The target is a thioesterase from Pseudomonadota.

Target sequence: MKFSLPQKKVFLHSSNITVNWGDMDALGHVNNTMYFRYMETARVNWLNSLGIKLGENNQSFIIVNAFCEFLAPLTYPQTLEIKTFISKMGNTSIDISHDLEIEDQDQKPNLIANGFVTCVWFDFKENKSASLPTVLTDLFRNLK

Starting binder sequence: MKYRITVREEINPNGSRVFTILIESPEFKAQVEYFLDNPFIEYGSREDVLEFVEDVLDYLGIDDPDLRERVREAIFES

Predicted complex (target, then binder):
């Protein structure tokens, strides 16, 4: 369907990702582009946990679109917890959302950004979209 | 007056194309990226970019028709 941040989403994975000093711009905050890279790392970590190796057999996810809502700035040295959720699965595509959280001094999670991405499974040898790996479709069938 | 929207089209060295839409106000910041091409495939269209951005604007509650027209023009003119 059309984009909307999902009301219903299924939790998939959590990754801890460290902010590096070099990720900050001259103003002392993490650049917007880095938020998308952190989310990408979280997706790769999730896929690795399922045994899916991107690039194997000339197949990988490509992204079509991405969104990020920036709720609070990030600085070094912070550690993000990035939660990965799924809201939709098609034959060749998957809609993923992310919550980016940091723990404040009271040890309470604070949402500092949220994101969304549509990923398409792609065959670079055949140069076309391809059906999602069966480990993903089996996973989703069981989560219904 | 309440929202600044910046639309940028960039062509990467490998030939891929990305639209970046930055939406800002004093209380709010969001960014959209939409990828049209890569060196091996043609993927998506400017109409698909517009549809996604309009869905984002709907989600954010931004319904300024002059702003939406400027966004449309930027997507198709760049």
């Amino acid at each position: 369907m059309k984009f909307s941040l999902p009301q219903k989403k299924v939790f998939l994975h959590s990754s801890n990702i460290t902010v590096n000093w070099g990720d900050m711009d001259a103003l002392g905050h993490v650049n917007n582009t880095m938020y998308f890279r952190y989310m990408e790392t979280a997706r790769v970590n999730w896929l690795n946990s399922l045994g899916i190796k991107l690039g194997e057999n000339n197949q990988s996810f490509i992204i079509v679109n991405a969104f990020c809502e920036f709720l609070a700035p990030l600085t070094y040295p912070q550690t993000l917890e990035i939660k990965t959720f799924i809201s939709k699965m098609g034959n060749t595509s998957i809609d993923i959302s992310h919550d980016l959280e940091i723990e404040d001094q009271d040890q309470k999670p604070n949402l500092i950004a949220n994101g969304f991405v549509t990923c398409v499974w792609f065959d670079f040898k055949e140069n076309k979209s391809a059906s999602l790996p069966t480990v993903l479709t089996d996973l989703f069938r069981n989560l219904k | 007056m309440k929202y600044r929207i910046t639309v940028r089209e960039e062509i990467n060295p490998n030939g891929s194309r990305v639209f970046t839409i930055l939406i800002e106000s004093p209380e709010f910041k969001a960014q959209v990226e939409y990828f049209l091409d890569n060196p091996f495939i043609e993927y998506g269209s400017r109409e698909d970019v517009l549809e996604f951005v309009e869905d984002v604007l709907d989600y954010l509650g931004i319904d300024d028709p002059d702003l939406r027209e400027r966004v449309r023009e930027a997507i198709f003119e760049s």

All structures and binding outcomes described here are computed predictions, and none has been measured.

## Step 1: Lys29Glu and Gln31Met

These mutations in the binder's third strand leave predicted binding about the same, and neither is kept. Glu29 hydrogen-bonds to target Asn32 as the lysine does, despite its opposite charge. Met31 gives up glutamine's bond to Asn32 but still lies against target Phe36 and Phe70, so that bond seems dispensable.

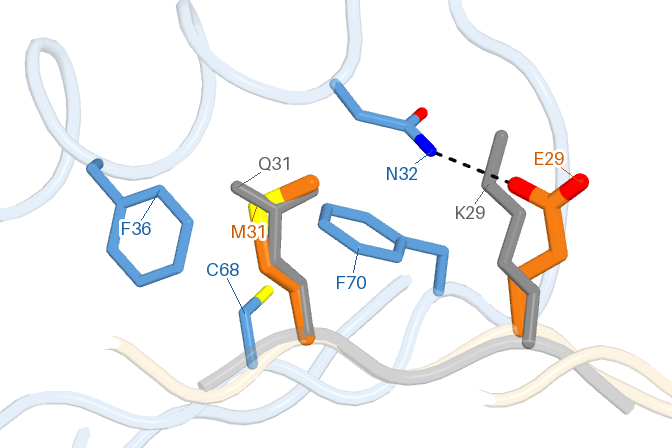
Lys29Glu and Gln31Met near target Asn32, Phe36 and Phe70, with old side chains gray, new ones orange and target residues blue. Throughout, dashed lines are the polar contacts of just the one model drawn; the text goes by what most predictions agree on, which may be fewer bonds.

## Step 2: Ala30Lys

With Ala30Lys, the binder is predicted to bind far worse, and the mutation is dropped. The lysine keeps alanine's contact with target Phe67 and adds a salt bridge to target Glu69, but binder Lys29 and Gln31 both lose their hydrogen bonds to target Asn32. A charge may sit poorly beside the aromatic ring and unsettle the strand.

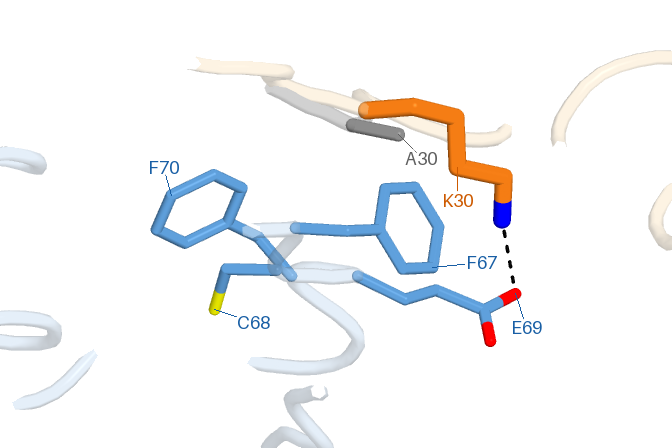
Ala30Lys beside target Phe67 and Glu69.

## Step 3: Val32Tyr and Tyr34Leu

The predicted effect of this third-strand pair is strongly negative, so the starting sequence remains the working design. Binder Tyr32 touches target Phe67 as the valine does, while Leu34 retains tyrosine's contact with target Asn65 but not Val64. Binder Phe52 also loses target Phe116. These modest changes hardly explain so large a drop, and either mutation could be responsible.

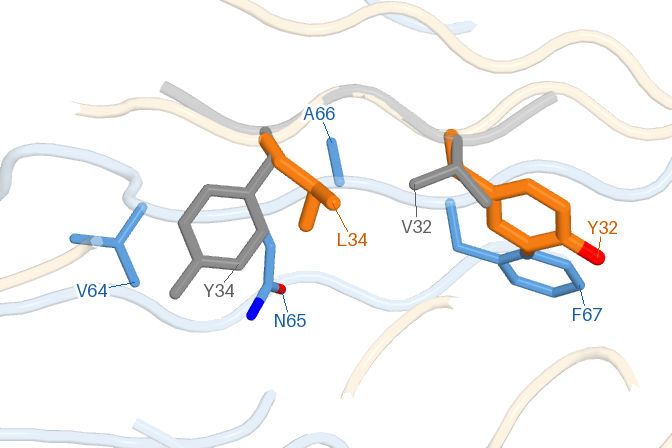
Val32Tyr and Tyr34Leu along target Val64 to Phe67.

## Step 4: Asp55Ala

Asp55Ala, in the binder's first helix, is predicted to bind better and becomes the working design. The aspartate only grazes target Phe3, whereas alanine rests against it, and binder Glu51 now reaches the same ring. Removing a charged group from beside this nonpolar side chain probably lets it settle against the helix.

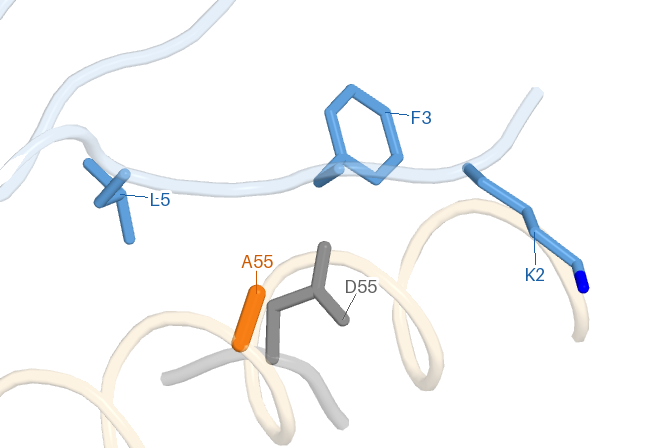
Asp55Ala next to target Lys2, Phe3 and Leu5.

## Step 5: Ala30Gly and Ala55Ser

Predicted binding is essentially unchanged by this pair, which is not carried forward. In the working design, binder Ala30 only brushes the target's strand, and glycine does likewise. Ser55 preserves the contact with target Phe3, suggesting that a small, uncharged residue serves there even with a hydroxyl.

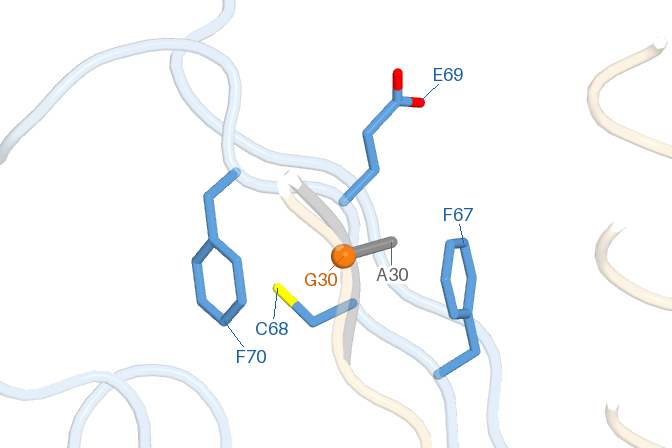
Ala30Gly facing target Phe67 to Phe70.

## Step 6: Lys29Tyr and Gln31Met

This combination is predicted to bind worse and is set aside. Both binder positions keep their backbone bonds and aromatic neighbors, but now neither hydrogen-bonds to target Asn32. Since Met31 is tolerated alongside Glu29 in step 1, suspicion falls on the tyrosine and the loss of the remaining link to Asn32.

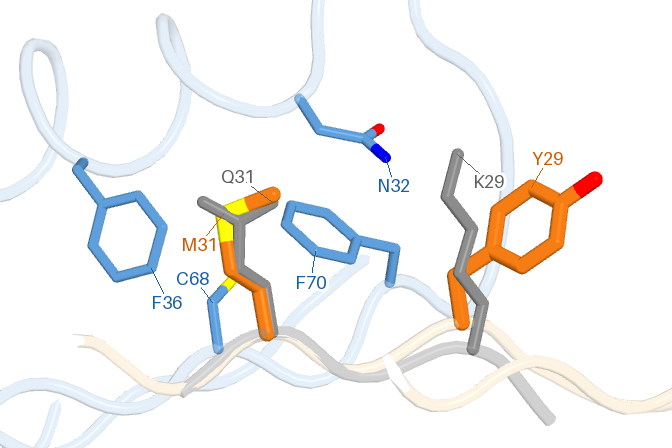
Lys29Tyr and Gln31Met near target Asn32, Phe36 and Phe70.

## Step 7: Ala30Met and Phe52Lys

Together these have a strongly negative predicted effect, and both are discarded. No reliable binding arrangement emerges, so there are no new contacts to interpret. Binder Phe52 normally nestles among target Phe3, Asn65, Ala66 and Phe116. Putting a charge into that largely nonpolar site is a plausible cause, though Met30 may contribute.

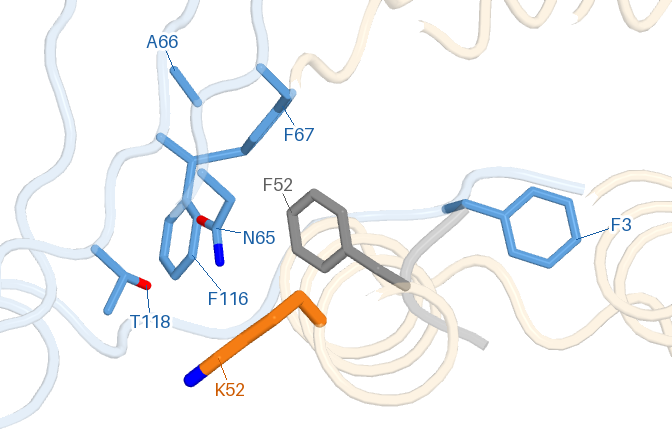
Phe52Lys by target Phe3, Asn65, Ala66 and Phe116.

## Step 8: Phe35Tyr

Phe35Tyr makes no clear difference to predicted binding and is not adopted. On the binder's third strand, either ring covers target Ile63 and Val64, and the backbone bond to Val64 persists. Binder Gln31 loses its bond to target Asn32 without apparent cost.

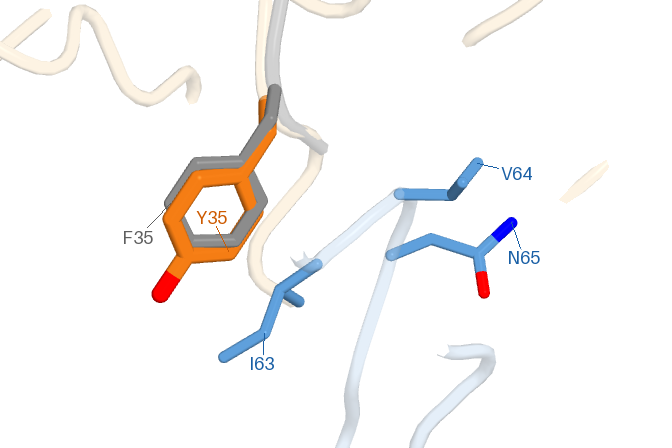
Phe35Tyr against target Ile63 and Val64.

## Step 9: Phe35Tyr and Phe40Ala

The binder carrying both is predicted to bind better, making it the new working design. In the loop after the third strand, binder Phe40 touches only target Phe122, while the smaller alanine fits against Ile62, Val120 and Phe122. Binder Asn38 also gains a hydrogen bond to the backbone of target Ile63. Because Tyr35 alone is neutral, the gain likely comes from alanine letting the loop sit closer.

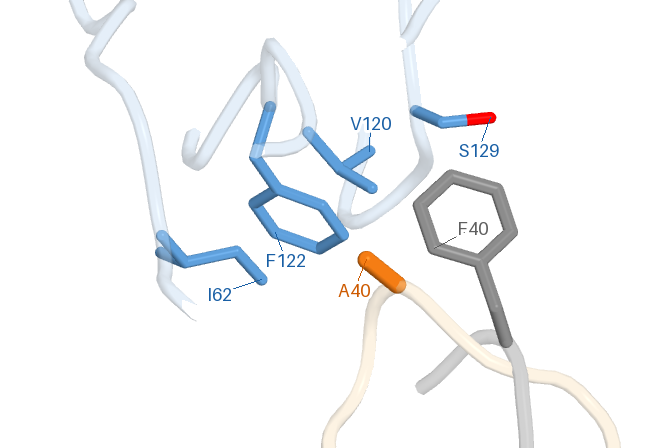
Phe40Ala among target Ile62, Val120 and Phe122.

## Step 10: Met1Gly and Tyr35Phe

The predicted effect is neutral, and the working design keeps Met1 and Tyr35. The binder's first residue has no lasting target contact in either form, and Phe35 reproduces the tyrosine's contacts. A new salt bridge from binder Asp48 to target Lys2 brings no evident benefit.

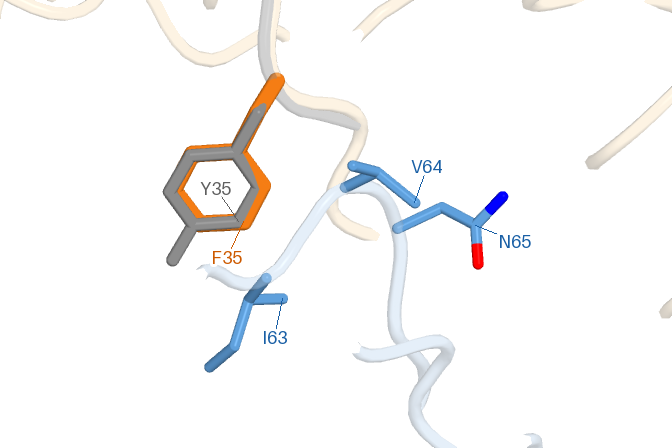
Tyr35Phe against target Ile63 and Val64.

## Step 11: Lys29Asn and Phe52Asn

With two asparagines, the binder is predicted to bind worse, and neither stays. Binder Asn29 fails to bond with target Asn32. Binder Asn52 hydrogen-bonds to target Asn65 and the backbone of Met1 and Phe3, but loses phenylalanine's contacts with Ala66 and Phe116. The new polar bonds apparently do not compensate, though the blame cannot be divided between the mutations.

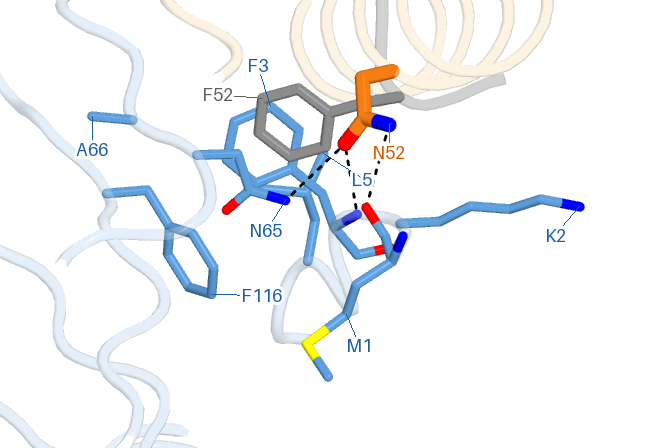
Phe52Asn surrounded by target Met1, Phe3, Asn65 and Phe116.

## Step 12: Glu51Asp

Shortening this acidic residue on the binder's first helix leaves predicted binding level, so Glu51 remains. Aspartate touches target Phe3 just as glutamate does, suggesting that the extra length is unnecessary.

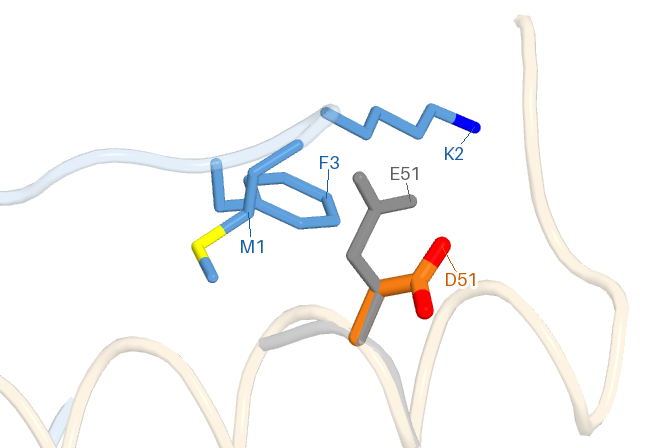
Glu51Asp near target Met1, Lys2 and Phe3.

## Step 13: Gln31Ile and Ala40Gln

Here the predicted effect is negative, and the pair is not retained. Binder Ile31 keeps glutamine's contacts, but Gln40 leaves the patch formed by target Ile62, Val120 and Phe122 and merely skims Asn127 to Ser129. The bonds from binder Asn38 to target Ile63 and binder Lys29 to target Asn32 also disappear. Glutamine may be too large for the alanine's niche, although Ile31 could share responsibility.

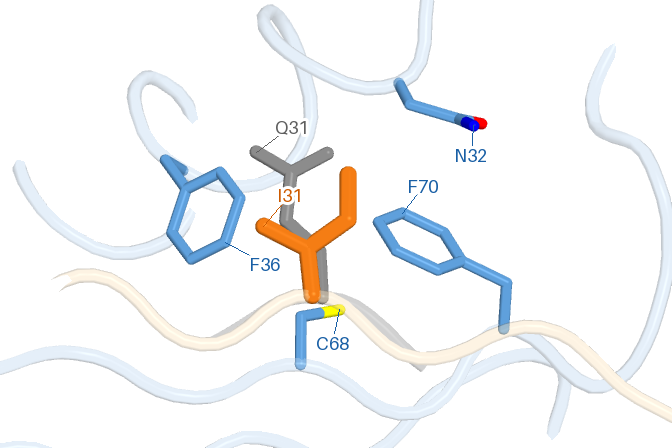
Gln31Ile beside target Asn32, Phe36 and Phe70.

## Step 14: Ala55Tyr

Ala55Tyr is predicted to bind worse, so the alanine stays. The tyrosine extends beyond target Phe3 to Ser4, Leu5 and Phe116, while binder Tyr34 loses its contact with Phe3. Given that alanine and serine both fit, the large ring probably crowds the target's N-terminal segment despite touching more of it.

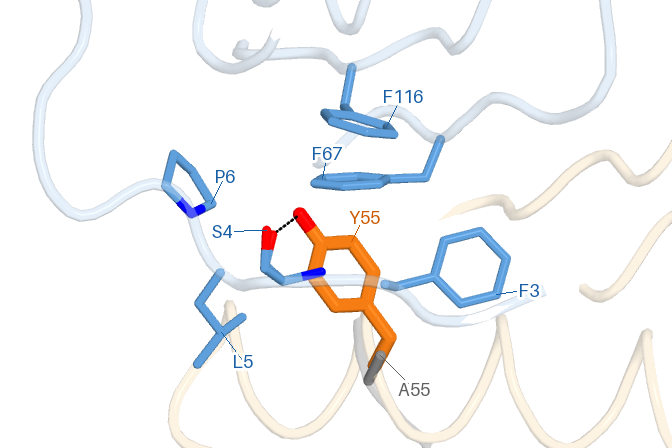
Ala55Tyr among target Phe3, Ser4, Leu5 and Phe116.

## Step 15: Glu33Arg and Tyr35His

This third-strand pair is predicted to bind far worse and goes no further. The binder adopts a different position: its residues 33 and 35 leave their backbone partners, target Ala66 and Val64, and pair around Cys68 and Phe70 instead. Arg33 forms a salt bridge with target Glu69, and His35 hydrogen-bonds to it. Attraction to that glutamate may favor the shifted strand pairing.

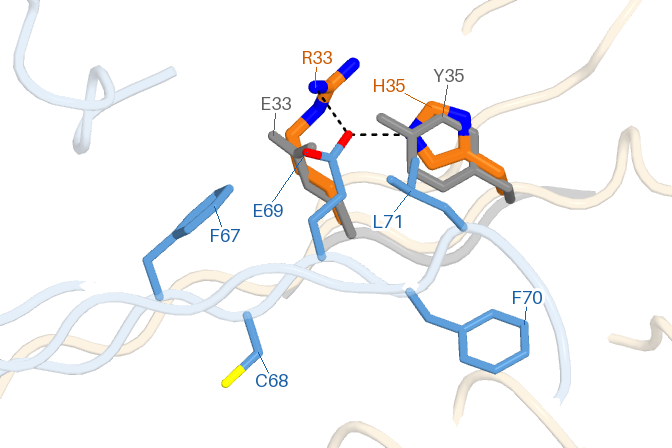
Glu33Arg and Tyr35His near target Phe67 to Leu71, with the old binder overlaid on the new pose.

## Step 16: Leu60Asn

Predicted binding holds steady with Leu60Asn, and the working design is unchanged. Leucine on the binder's first helix contacts target Glu69, whereas asparagine only approaches Phe67 and Glu69. Binder Phe28 picks up a contact with Glu69, which may offset the loss.

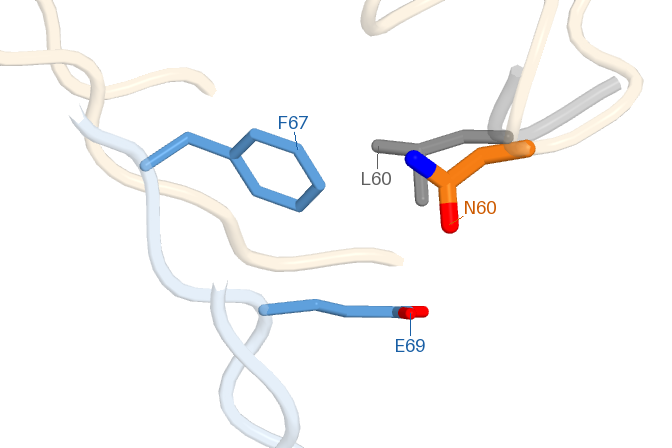
Leu60Asn near target Phe67 and Glu69.

## Step 17: Ala40Phe and Phe52Leu

The predicted effect of these two is negative, and both are left behind. Restoring binder Phe40 gives up target Ile62 and Val120, reversing the fit gained in step 9. Binder Leu52 still touches target Phe3 and Asn65 but no longer reaches Ala66 or Phe116. Both sites lose nonpolar contact, so either could account for the decline.

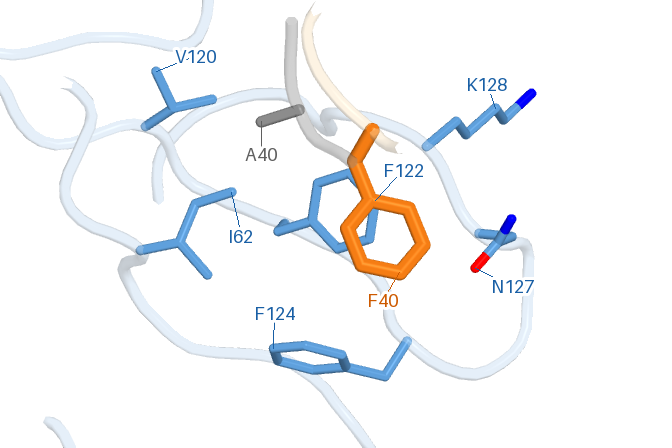
Ala40Phe by target Ile62, Val120 and Phe122.

## Step 18: Glu51Gln

Glu51Gln has no appreciable predicted effect and is not kept. Glutamine maintains the contact with target Phe3, so the charge at this binder position appears to matter as little as the length.

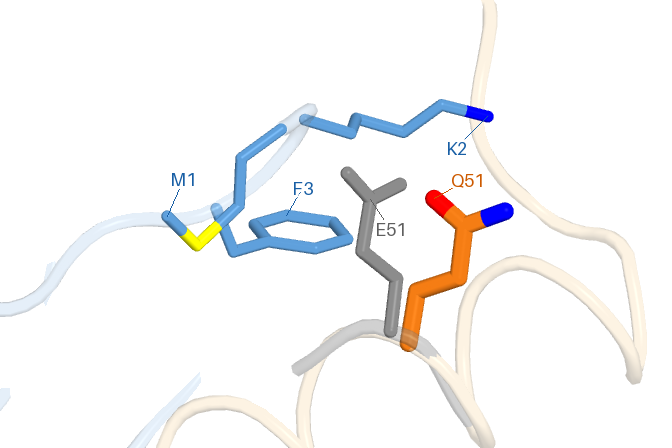
Glu51Gln near target Met1, Lys2 and Phe3.

## Step 19: Ile5Phe and Ala30Leu

With these mutations, the binder is predicted to bind better, and both enter the working design. Leu30 lies against target Phe67 and Glu69, filling space that alanine leaves open without bringing in lysine's charge. On the binder's helix, Leu60 gains target Phe67, Tyr59 reaches Gln7, and Asp58 forms a salt bridge with Lys2. Position 5, in the binder's first strand, makes no stable target contact with either side chain. Leucine is the more direct explanation, but Phe5 could act through the binder's fold.

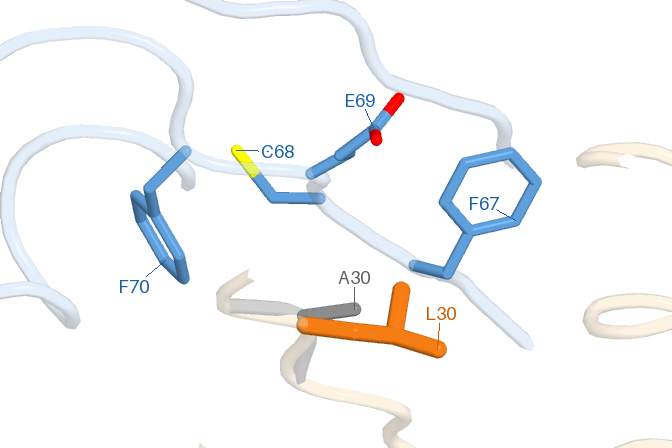
Ala30Leu facing target Phe67 and Glu69.

## What the predictions favor

The design from step 19 is the best overall and is predicted to bind far better than the start, with a confidently modelled interface. It carries Ile5Phe, Ala30Leu, Phe35Tyr, Phe40Ala and Asp55Ala.

Final binder sequence: MKYRFTVREEINPNGSRVFTILIESPEFKLQVEYYLDNPAIEYGSREDVLEFVEAVLDYLGIDDPDLRERVREAIFES

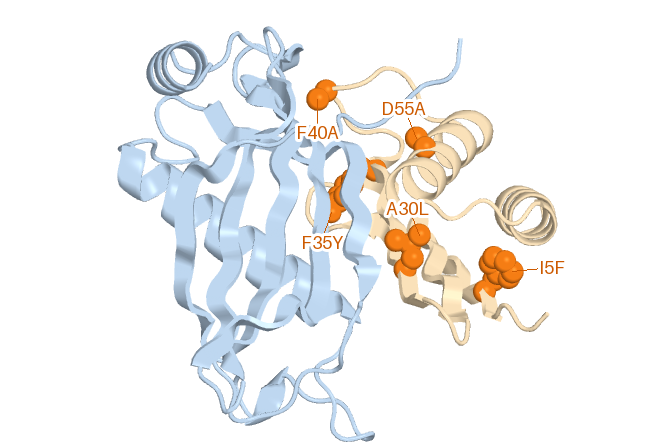
The final complex, with the target pale blue, the binder pale orange and side chains that differ from the start as orange spheres.

The predictions favor a binder strand whose positions 29, 31, 33 and 35 pair through the backbone with target Phe70, Cys68, Ala66 and Val64. Along it, they favor a long polar side chain at 29 that reaches target Asn32, leucine at 30 against target Phe67, and phenylalanine or tyrosine at 35 over target Ile63 and Val64.

Beyond the strand, the preferred residues are alanine at binder position 40, tucked against target Ile62, Val120 and Phe122, and a small, uncharged residue at 55 beside target Phe3. Phenylalanine at 52 is worth keeping for its reach to target Phe116, although its replacements are all tested alongside other mutations. Binder positions 51 and 60 appear more forgiving.

The predictions argue against bulk at 40 or 55, aspartate at 55, lysine at 30, and the paired substitutions tried at 32 and 34 or at 33 and 35. Both designs that add a salt bridge to target Glu69 fare far worse, so close nonpolar fit with the strand pairing intact looks the more promising route.